Side-chain choices for a minibinder against a Fis family regulator

An exposed strand edge poses two chemical problems at once. Its backbone needs hydrogen-bond partners in the right geometry, while the nonpolar side chains around it need a complementary surface to shelter them from water. The target here, a Fis family transcriptional regulator from Lachnospiraceae, presents such a site to a 72-residue minibinder. All structures are computer models, and every effect on binding is predicted from them rather than measured.

Target sequence: MKGKHHIIVETKKIKYEFDVKRNITVIRGDSATGKTTLIELLSQYARFSERTGIRVDSDVPCLVYADGLVSWQESLSATKDSIVFIDEDFDFIKTKEFASVIKGSSNYYVLITRDYLKNLPYSINEVYGIRNSGRFNYPQQIYNEFYPLYAKRYY

Starting binder sequence: RPASRVLFYVAIGLNKAEARKEFRREFPDDFKNDKEIDKTFDKLFDLAKRSGLRLVVYDKEEAAEVRRRARQ

Predicted starting complex, target first:
């Protein structure tokens, strides 16, 4: 999969709007509640769709990893050219096996974790926090944005 | 790929019979015979139902069309 993909996850109370442009994106945060809420909104939407009042918008397929009855390897083998969101509750993202799988994958992976993922070849420029922008519909709707944690201009 | 299409069929709410019909329609020439089509479909449908992945974004117009066909 190539290119930059713009993602919106939105409710009446909160909006996340961000780009995914590399095969590995790491979300870790100074705003822990924001990233937890993002994965929870995606998980609720996956289960209940339009009935949730959640809007998810993307130009490519998006998937959320949750517990299944088969291995994570088998689960991930079923998809291509998609954005896959995985939370730190799933320890397999820390393994060398996962690093090997995603190296040959056409998917983009958004990994939501506080941990340093030493086995994954991600760019430090693709490590983000989530912050309240204070802009759109504030205070009635909290608008959250991704911000680079390690801006190259400081190093 | 057939696996990703079966995941889509499950995500839009097709039952096994409906999804099988769509699978045969979409991949009519990819297999030697009807037995091979059905064997592959059964495996992929089971995988999709048991998978840890949940599809949250798909083509809404296509989903509506596929659902309409499944009700016929």
């Amino acid at each position: 999969m190539k290119g930059k993909h713009h993602i919106i996850v939105e409710t009446k109370k909160i909006k996340y709007e961000f780009d995914v442009k590399r095969n590995i994106t790491v979300i870790r945060g100074d705003s822990a509640t924001g990233k937890t809420t993002l994965i929870e909104l995606l998980s609720q939407y996956a289960r209940f769709s339009e009935r949730t009042g959640i809007r998810v918008d993307s130009d490519v397929p998006c998937l959320v990893y949750a517990d299944g009855l088969v291995s994570w390897q088998e689960s991930l083998s079923a998809t291509k050219d998609s954005i896959v969101f995985i939370d730190e509750d799933f320890d397999f993202i820390k393994t060398k096996e996962f690093a090997s799988v995603i190296k040959g994958s056409s998917n983009y992976y958004v990994l939501i974790t506080r941990d340093y993922l030493k086995n994954l070849p991600y760019s430090i420029n693709e490590v983000y926090g989530i912050r309240n922008s204070g802009r759109f519909n504030y205070p009635q709707q909290i608008y959250n944005e991704f911000y680079p944690l390690y801006a190259k201009r400081y190093y | 790929r057939p696996a990703s299409r079966v995941l889509f069929y499950v995500a839009i709410g097709l039952n096994k019979a409906e999804a099988r019909k769509e699978f045969r329609r979409e991949f009519p020439d990819d297999f030697k015979n009807d037995k091979e089509i059905d064997k592959t479909f059964d495996k992929l449908f089971d995988l999709a139902k048991r998978s840890g992945l949940r599809l949250v974004v798909y083509d809404k117009e296509e989903a509506a069309e596929v659902r309409r066909r499944a009700r016929q």

In the starting design, binder residues 53 to 57 form a strand that hydrogen-bonds to the backbone of target C62 and V64. Binder L53 lies among target L63, Y65 and L76, and binder V56 faces target Y45 and A46. The binder's first and third helices lend contacts alongside. Each design below is made from, and compared with, the best so far, called the template. Mutated positions always belong to the binder.

The first design changes R to D at position 1 and L to F at position 55. Predicted affinity rises sharply. At the binder's N terminus, aspartate still touches target K80 but no longer puts a positive charge beside it. On the strand, phenylalanine reaches target P61 as well as L63. Charge relief and broader packing may both contribute, and this design becomes the template.

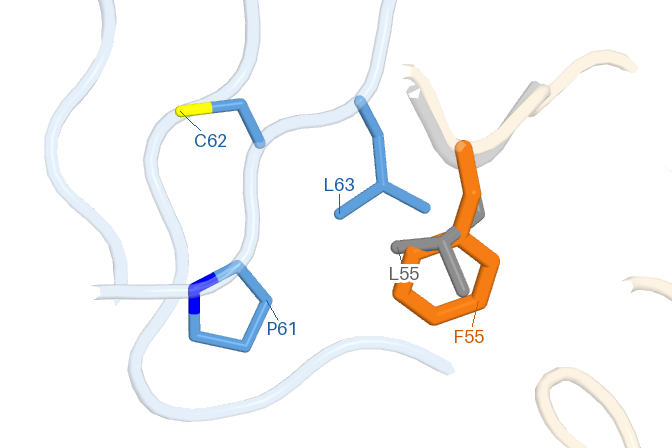
L to F at position 55 near target P61, C62 and L63, with the old side chain gray, the new one orange and target residues blue. The close-ups each come from a single predicted structure, whose polar contacts are dashed; the text goes by what most predictions agree on, which may be fewer bonds.

Changing V to L at position 57 is expected to reduce affinity greatly. Leucine keeps the strand's backbone bond to target C62 and adds contact with target D57, while binder R54 loses touch with target A66. These small shifts do not explain so large a loss. Valine stays.

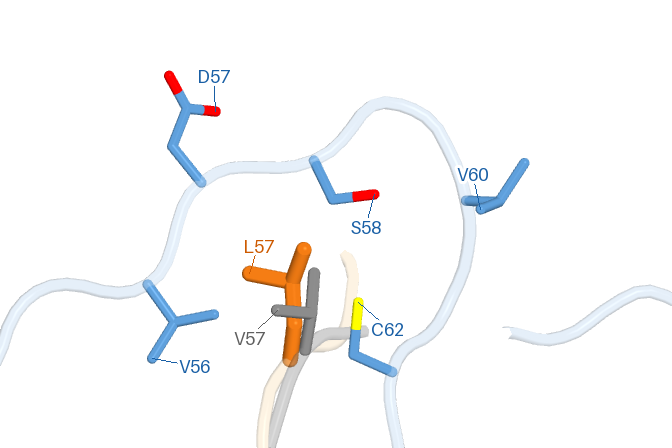
V to L at position 57, beside target V56, D57, S58 and C62.

The next design combines G to Y at position 52 with L to Q at position 53, and is predicted to bind far more weakly. No reliable bound arrangement emerges. In the template, the loop glycine bonds through its backbone to target A66 and S75, and the leucine occupies a largely nonpolar patch. Crowding by tyrosine or burial of glutamine's polar amide could be responsible.

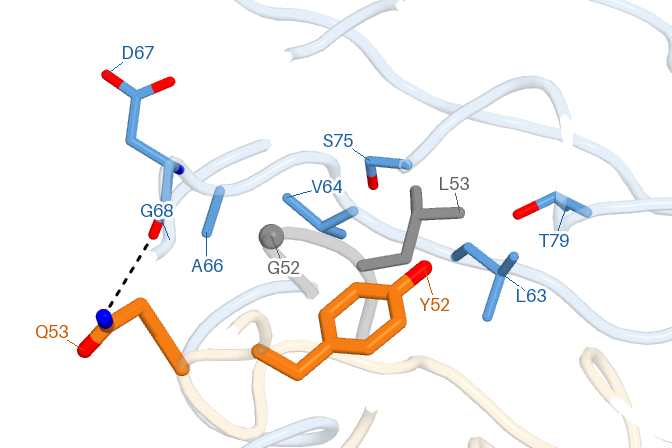
G to Y at position 52 and L to Q at position 53, near target L63, A66 and S75.

With D to S at position 1 and L to F at position 53, predicted affinity falls steeply, and the binder cannot be placed with confidence. A rigid ring may fit poorly where leucine nestles between target L63, Y65 and L76, although the loss of negative charge near target K80 could also matter.

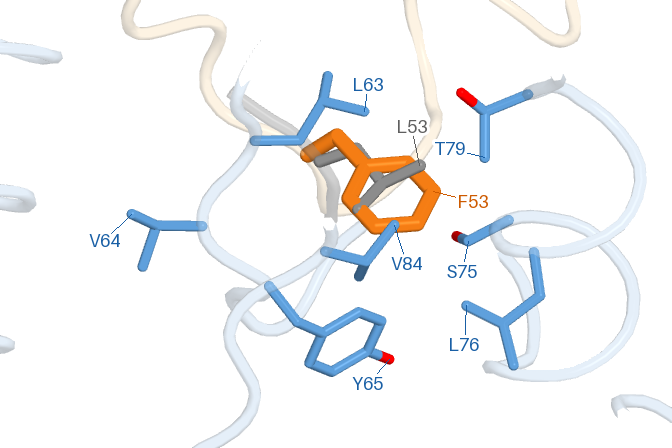
L to F at position 53, among target L63, Y65, L76 and V84.

Pairing R to Q at position 50 with K to I at position 60 is expected to hurt considerably. In the third helix, glutamine preserves arginine's backbone bonds to target L69 and V70. In the fourth, lysine only grazes target Y45, and isoleucine finds no lasting partner. The contacts leave the drop unexplained, and neither mutation is kept.

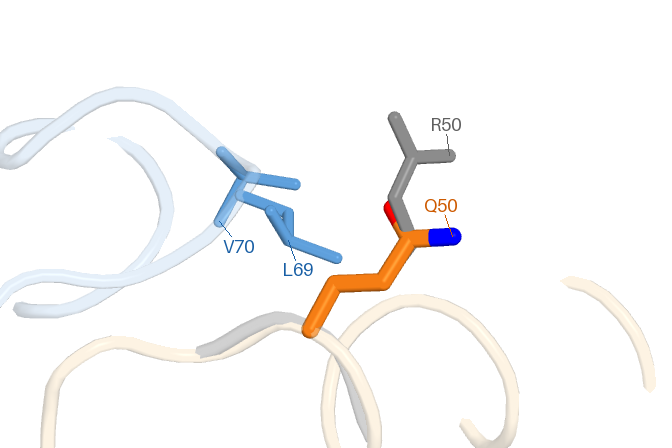
R to Q at position 50, next to target L69 and V70.

In the first helix, L to Q at position 7 and F to Y at position 8 are predicted to impair binding severely. Glutamine trades light contact with target L63, A78 and T79 for a hydrogen bond to T79, while neither ring at position 8 steadily engages the target. Binder A3 loses contact with target A78, so the added polarity may disturb how this helix sits.

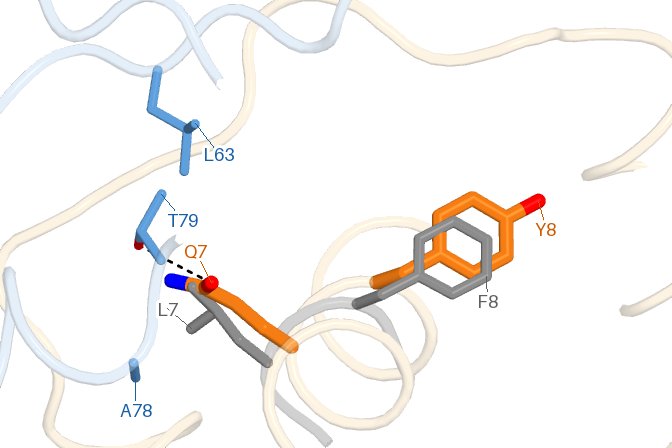
L to Q at position 7 and F to Y at position 8, with target L63, A78 and T79.

A design carrying L to P at position 53 and V to M at position 56 is predicted to bind much more weakly. Its placement on the target is uncertain. Proline restricts the backbone and often distorts strands, while methionine may be too long for valine's place among target L42, Y45 and V64. Either could upset the pairing.

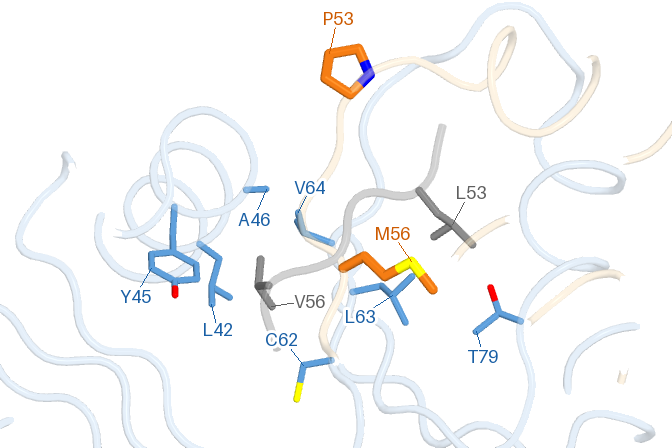
L to P at position 53 and V to M at position 56, overlaid on the template's pose near target L42, Y45, L63 and V64.

Predicted affinity falls with L to V at position 47 and F to L at position 55. The shorter valine in the third helix only brushes target E74, against which leucine rested, and position 55 gives up target P61. Both mutations trim packing surface, a plausible cause of the decline, and the template stands.

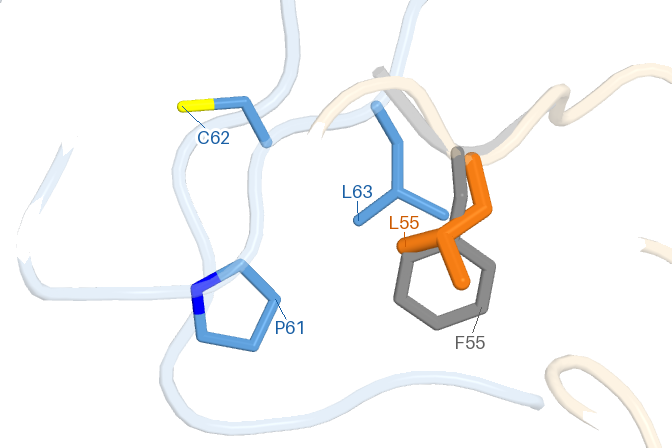
F to L at position 55, alongside target P61, C62 and L63.

Together, L to T at position 7 and R to L at position 54 are expected to reduce affinity. Threonine gains a hydrogen bond to the backbone of target A78, and leucine removes a positive charge near target R47. However, binder A3 parts from target A78, and binder L53 from target L76. The local gains may be outweighed by altered packing nearby.

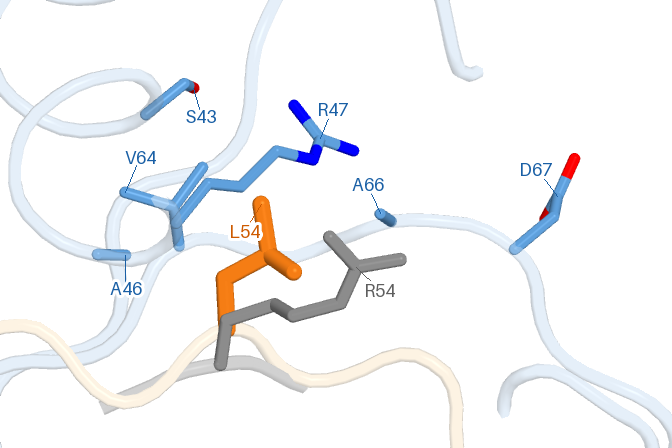
R to L at position 54, near target A46, R47 and A66.

Another design changes R to Q at position 50 and F to Y at position 55. It is predicted to bind more tightly. Glutamine retains the backbone bonds to target L69 and V70, and tyrosine rests on target L63, though without the P61 contact. Binder R54 also no longer sits close to the like charge of target R47. The contacts give no clear cause, and both mutations enter the template.

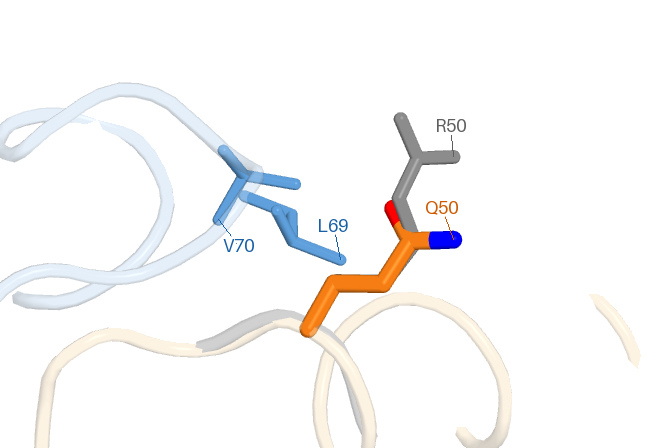
R to Q at position 50, shown with target L69 and V70.

On its own, V to H at position 57 is predicted to improve binding. Histidine keeps valine's contacts, touches target D57, and adds hydrogen bonds to the backbone of target V56 and S58. Leucine also reached D57, so the benefit probably comes from a flat, polar ring that can satisfy backbone groups as neither aliphatic side chain can. Histidine is carried forward.

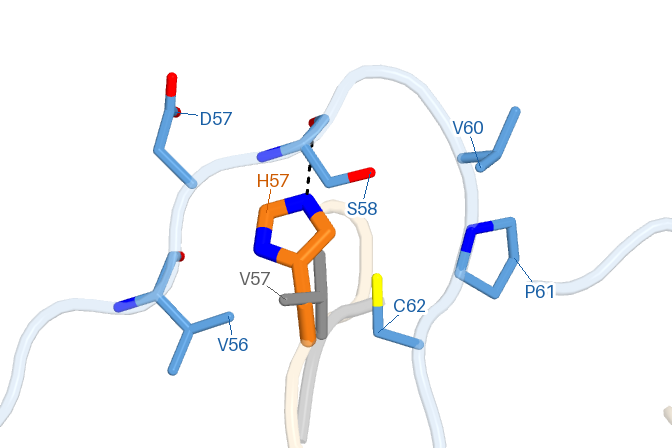
V to H at position 57, beside target V56, D57, S58 and C62.

Reverting Q to R at position 50 leaves predicted affinity about the same. Arginine adds a hydrogen bond to the backbone of target L69, but the main-chain bonds shared by both residues seem to matter more. This points to the mutation at position 60 as the likelier cause of the earlier loss when 50 and 60 changed together. The template keeps glutamine.

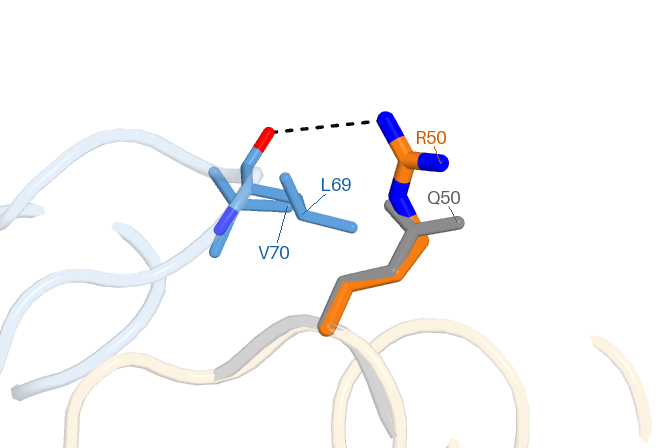
Q to R at position 50, against target L69 and V70.

The mutation L to K at position 53 is expected to hurt badly, and it yields no dependable model of the complex. Lysine would bring a charge into the patch formed by target L63, Y65 and L76, where shedding its water is probably costly. With no accompanying mutation, this result isolates the sensitivity of position 53.

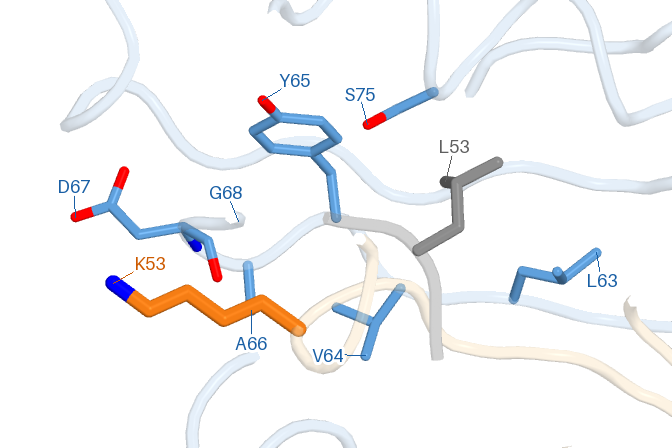
L to K at position 53, overlaid on the template's pose near target L63, Y65 and S75.

Changing R to F at position 54 and V to T at position 56 makes predicted affinity fall a long way. Phenylalanine keeps the backbone bond to target V64 and adds contact with target A66. Threonine gains a hydrogen bond to the backbone of target C62 but loses packing against target Y45, A46, C62 and L63. That looks like a poor trade in a nonpolar pocket, though phenylalanine may share the blame.

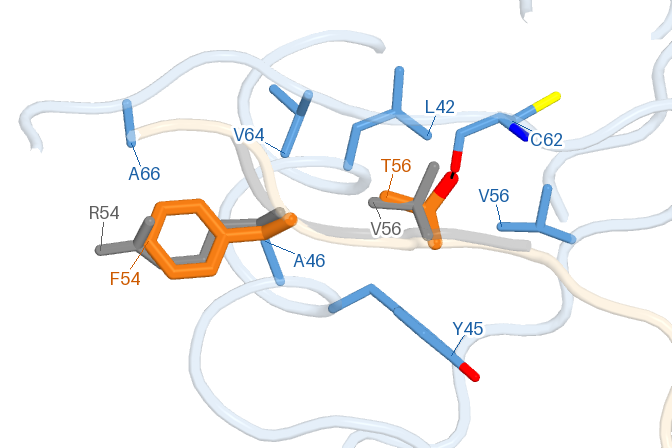
R to F at position 54 and V to T at position 56, among target Y45, A46, C62, V64 and A66.

In the loop before the strand, S to D at position 51 is predicted to impair binding strongly. Serine only skims the target, whereas aspartate presses against target V70 and hydrogen-bonds to target S75. Meanwhile, binder Q50 loses its backbone bond to V70, and binder A3 and L47 lose contact with target A78 and E74, respectively. Accommodating the larger, charged group appears to displace other parts of the interface.

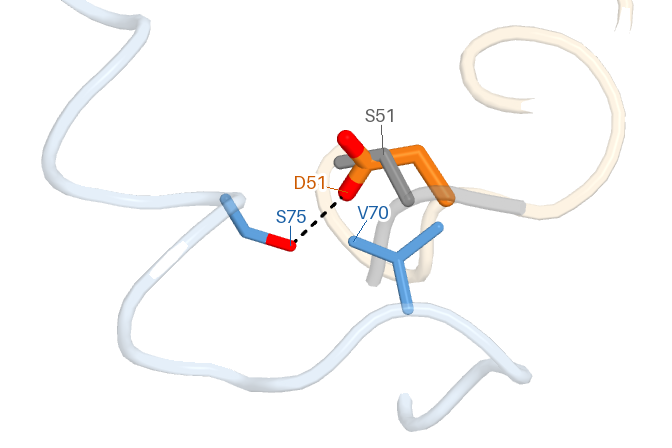
S to D at position 51, near target V70 and S75.

Mutating G to A at position 52 is expected neither to help nor to hurt. The bonds from this backbone to target A66 and S75 persist, and the new methyl group touches target Y65. There seems to be room for a small side chain but little reward for it, and glycine remains.

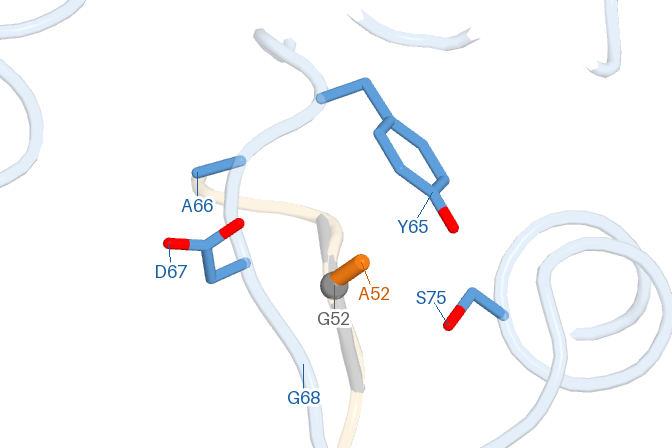
G to A at position 52, beside target Y65, A66 and S75.

With L to I at position 7 and G to Y at position 52, the design is predicted to bind far more weakly. No trustworthy pose is found. Leucine at 7 makes only marginal contact, while glycine at 52 lies close against target A66. Both designs with tyrosine here fare alike, which suggests crowding, although neither tests it alone.

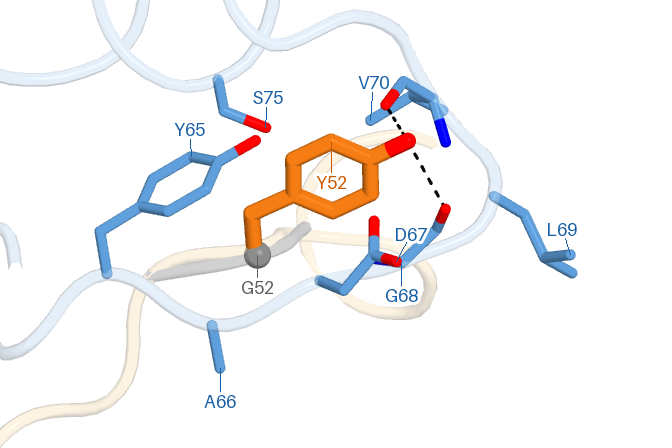
G to Y at position 52, with target Y65, A66, G68 and S75.

Combining L to M at position 53 with Y to L at position 55 is expected to reduce affinity. Methionine keeps most of leucine's partners, exchanging target T79 for V84, perhaps because it is flexible and nonpolar. At 55, the current template's tyrosine spans target P61 and L63, while leucine reaches only L63. This echoes the earlier loss of a ring there, but the two mutations cannot be separated.

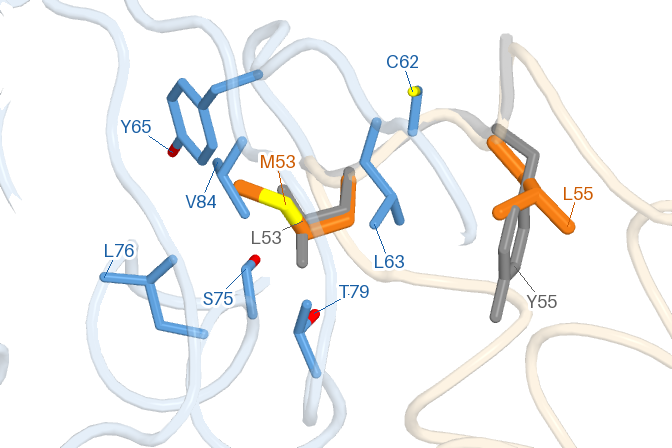
L to M at position 53 and Y to L at position 55, among target L63, Y65, T79 and V84.

The best design overall carries R to D at position 1, R to Q at position 50, L to Y at position 55 and V to H at position 57. It is predicted to bind much more tightly than the starting design, with a confidently modelled interface.

Final binder sequence: DPASRVLFYVAIGLNKAEARKEFRREFPDDFKNDKEIDKTFDKLFDLAKQSGLRYVHYDKEEAAEVRRRARQ

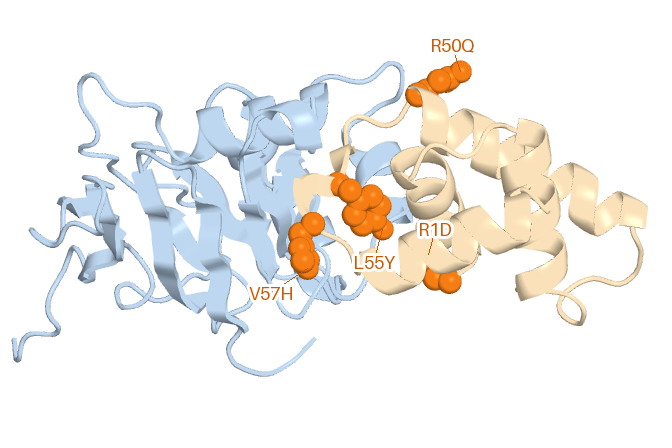
The final complex, with the target pale blue, the binder pale orange and side chains that differ from the start as orange spheres.

For this target, the predictions favor a binder strand paired with target C62 and V64 and anchored by well-fitted aliphatic side chains, leucine at binder position 53 and valine at 56. They favor histidine at 57, where it can hydrogen-bond to the target backbone, and, on the evidence of paired mutations, an aromatic ring at 55 over target P61 and L63. Leading into the strand, glutamine or arginine serves at 50, serine at 51, and glycine or alanine at 52. Aspartate at 1 may suit the neighboring target K80.

The predictions most clearly disfavor lysine at 53, aspartate at 51 and leucine at 57. Paired mutations also caution against bulk at 52, polarity at 7 or 56, glutamine, proline or phenylalanine at 53, and isoleucine at 60. An added hydrogen bond is expected to help only where the strand pairing and surrounding packing are preserved.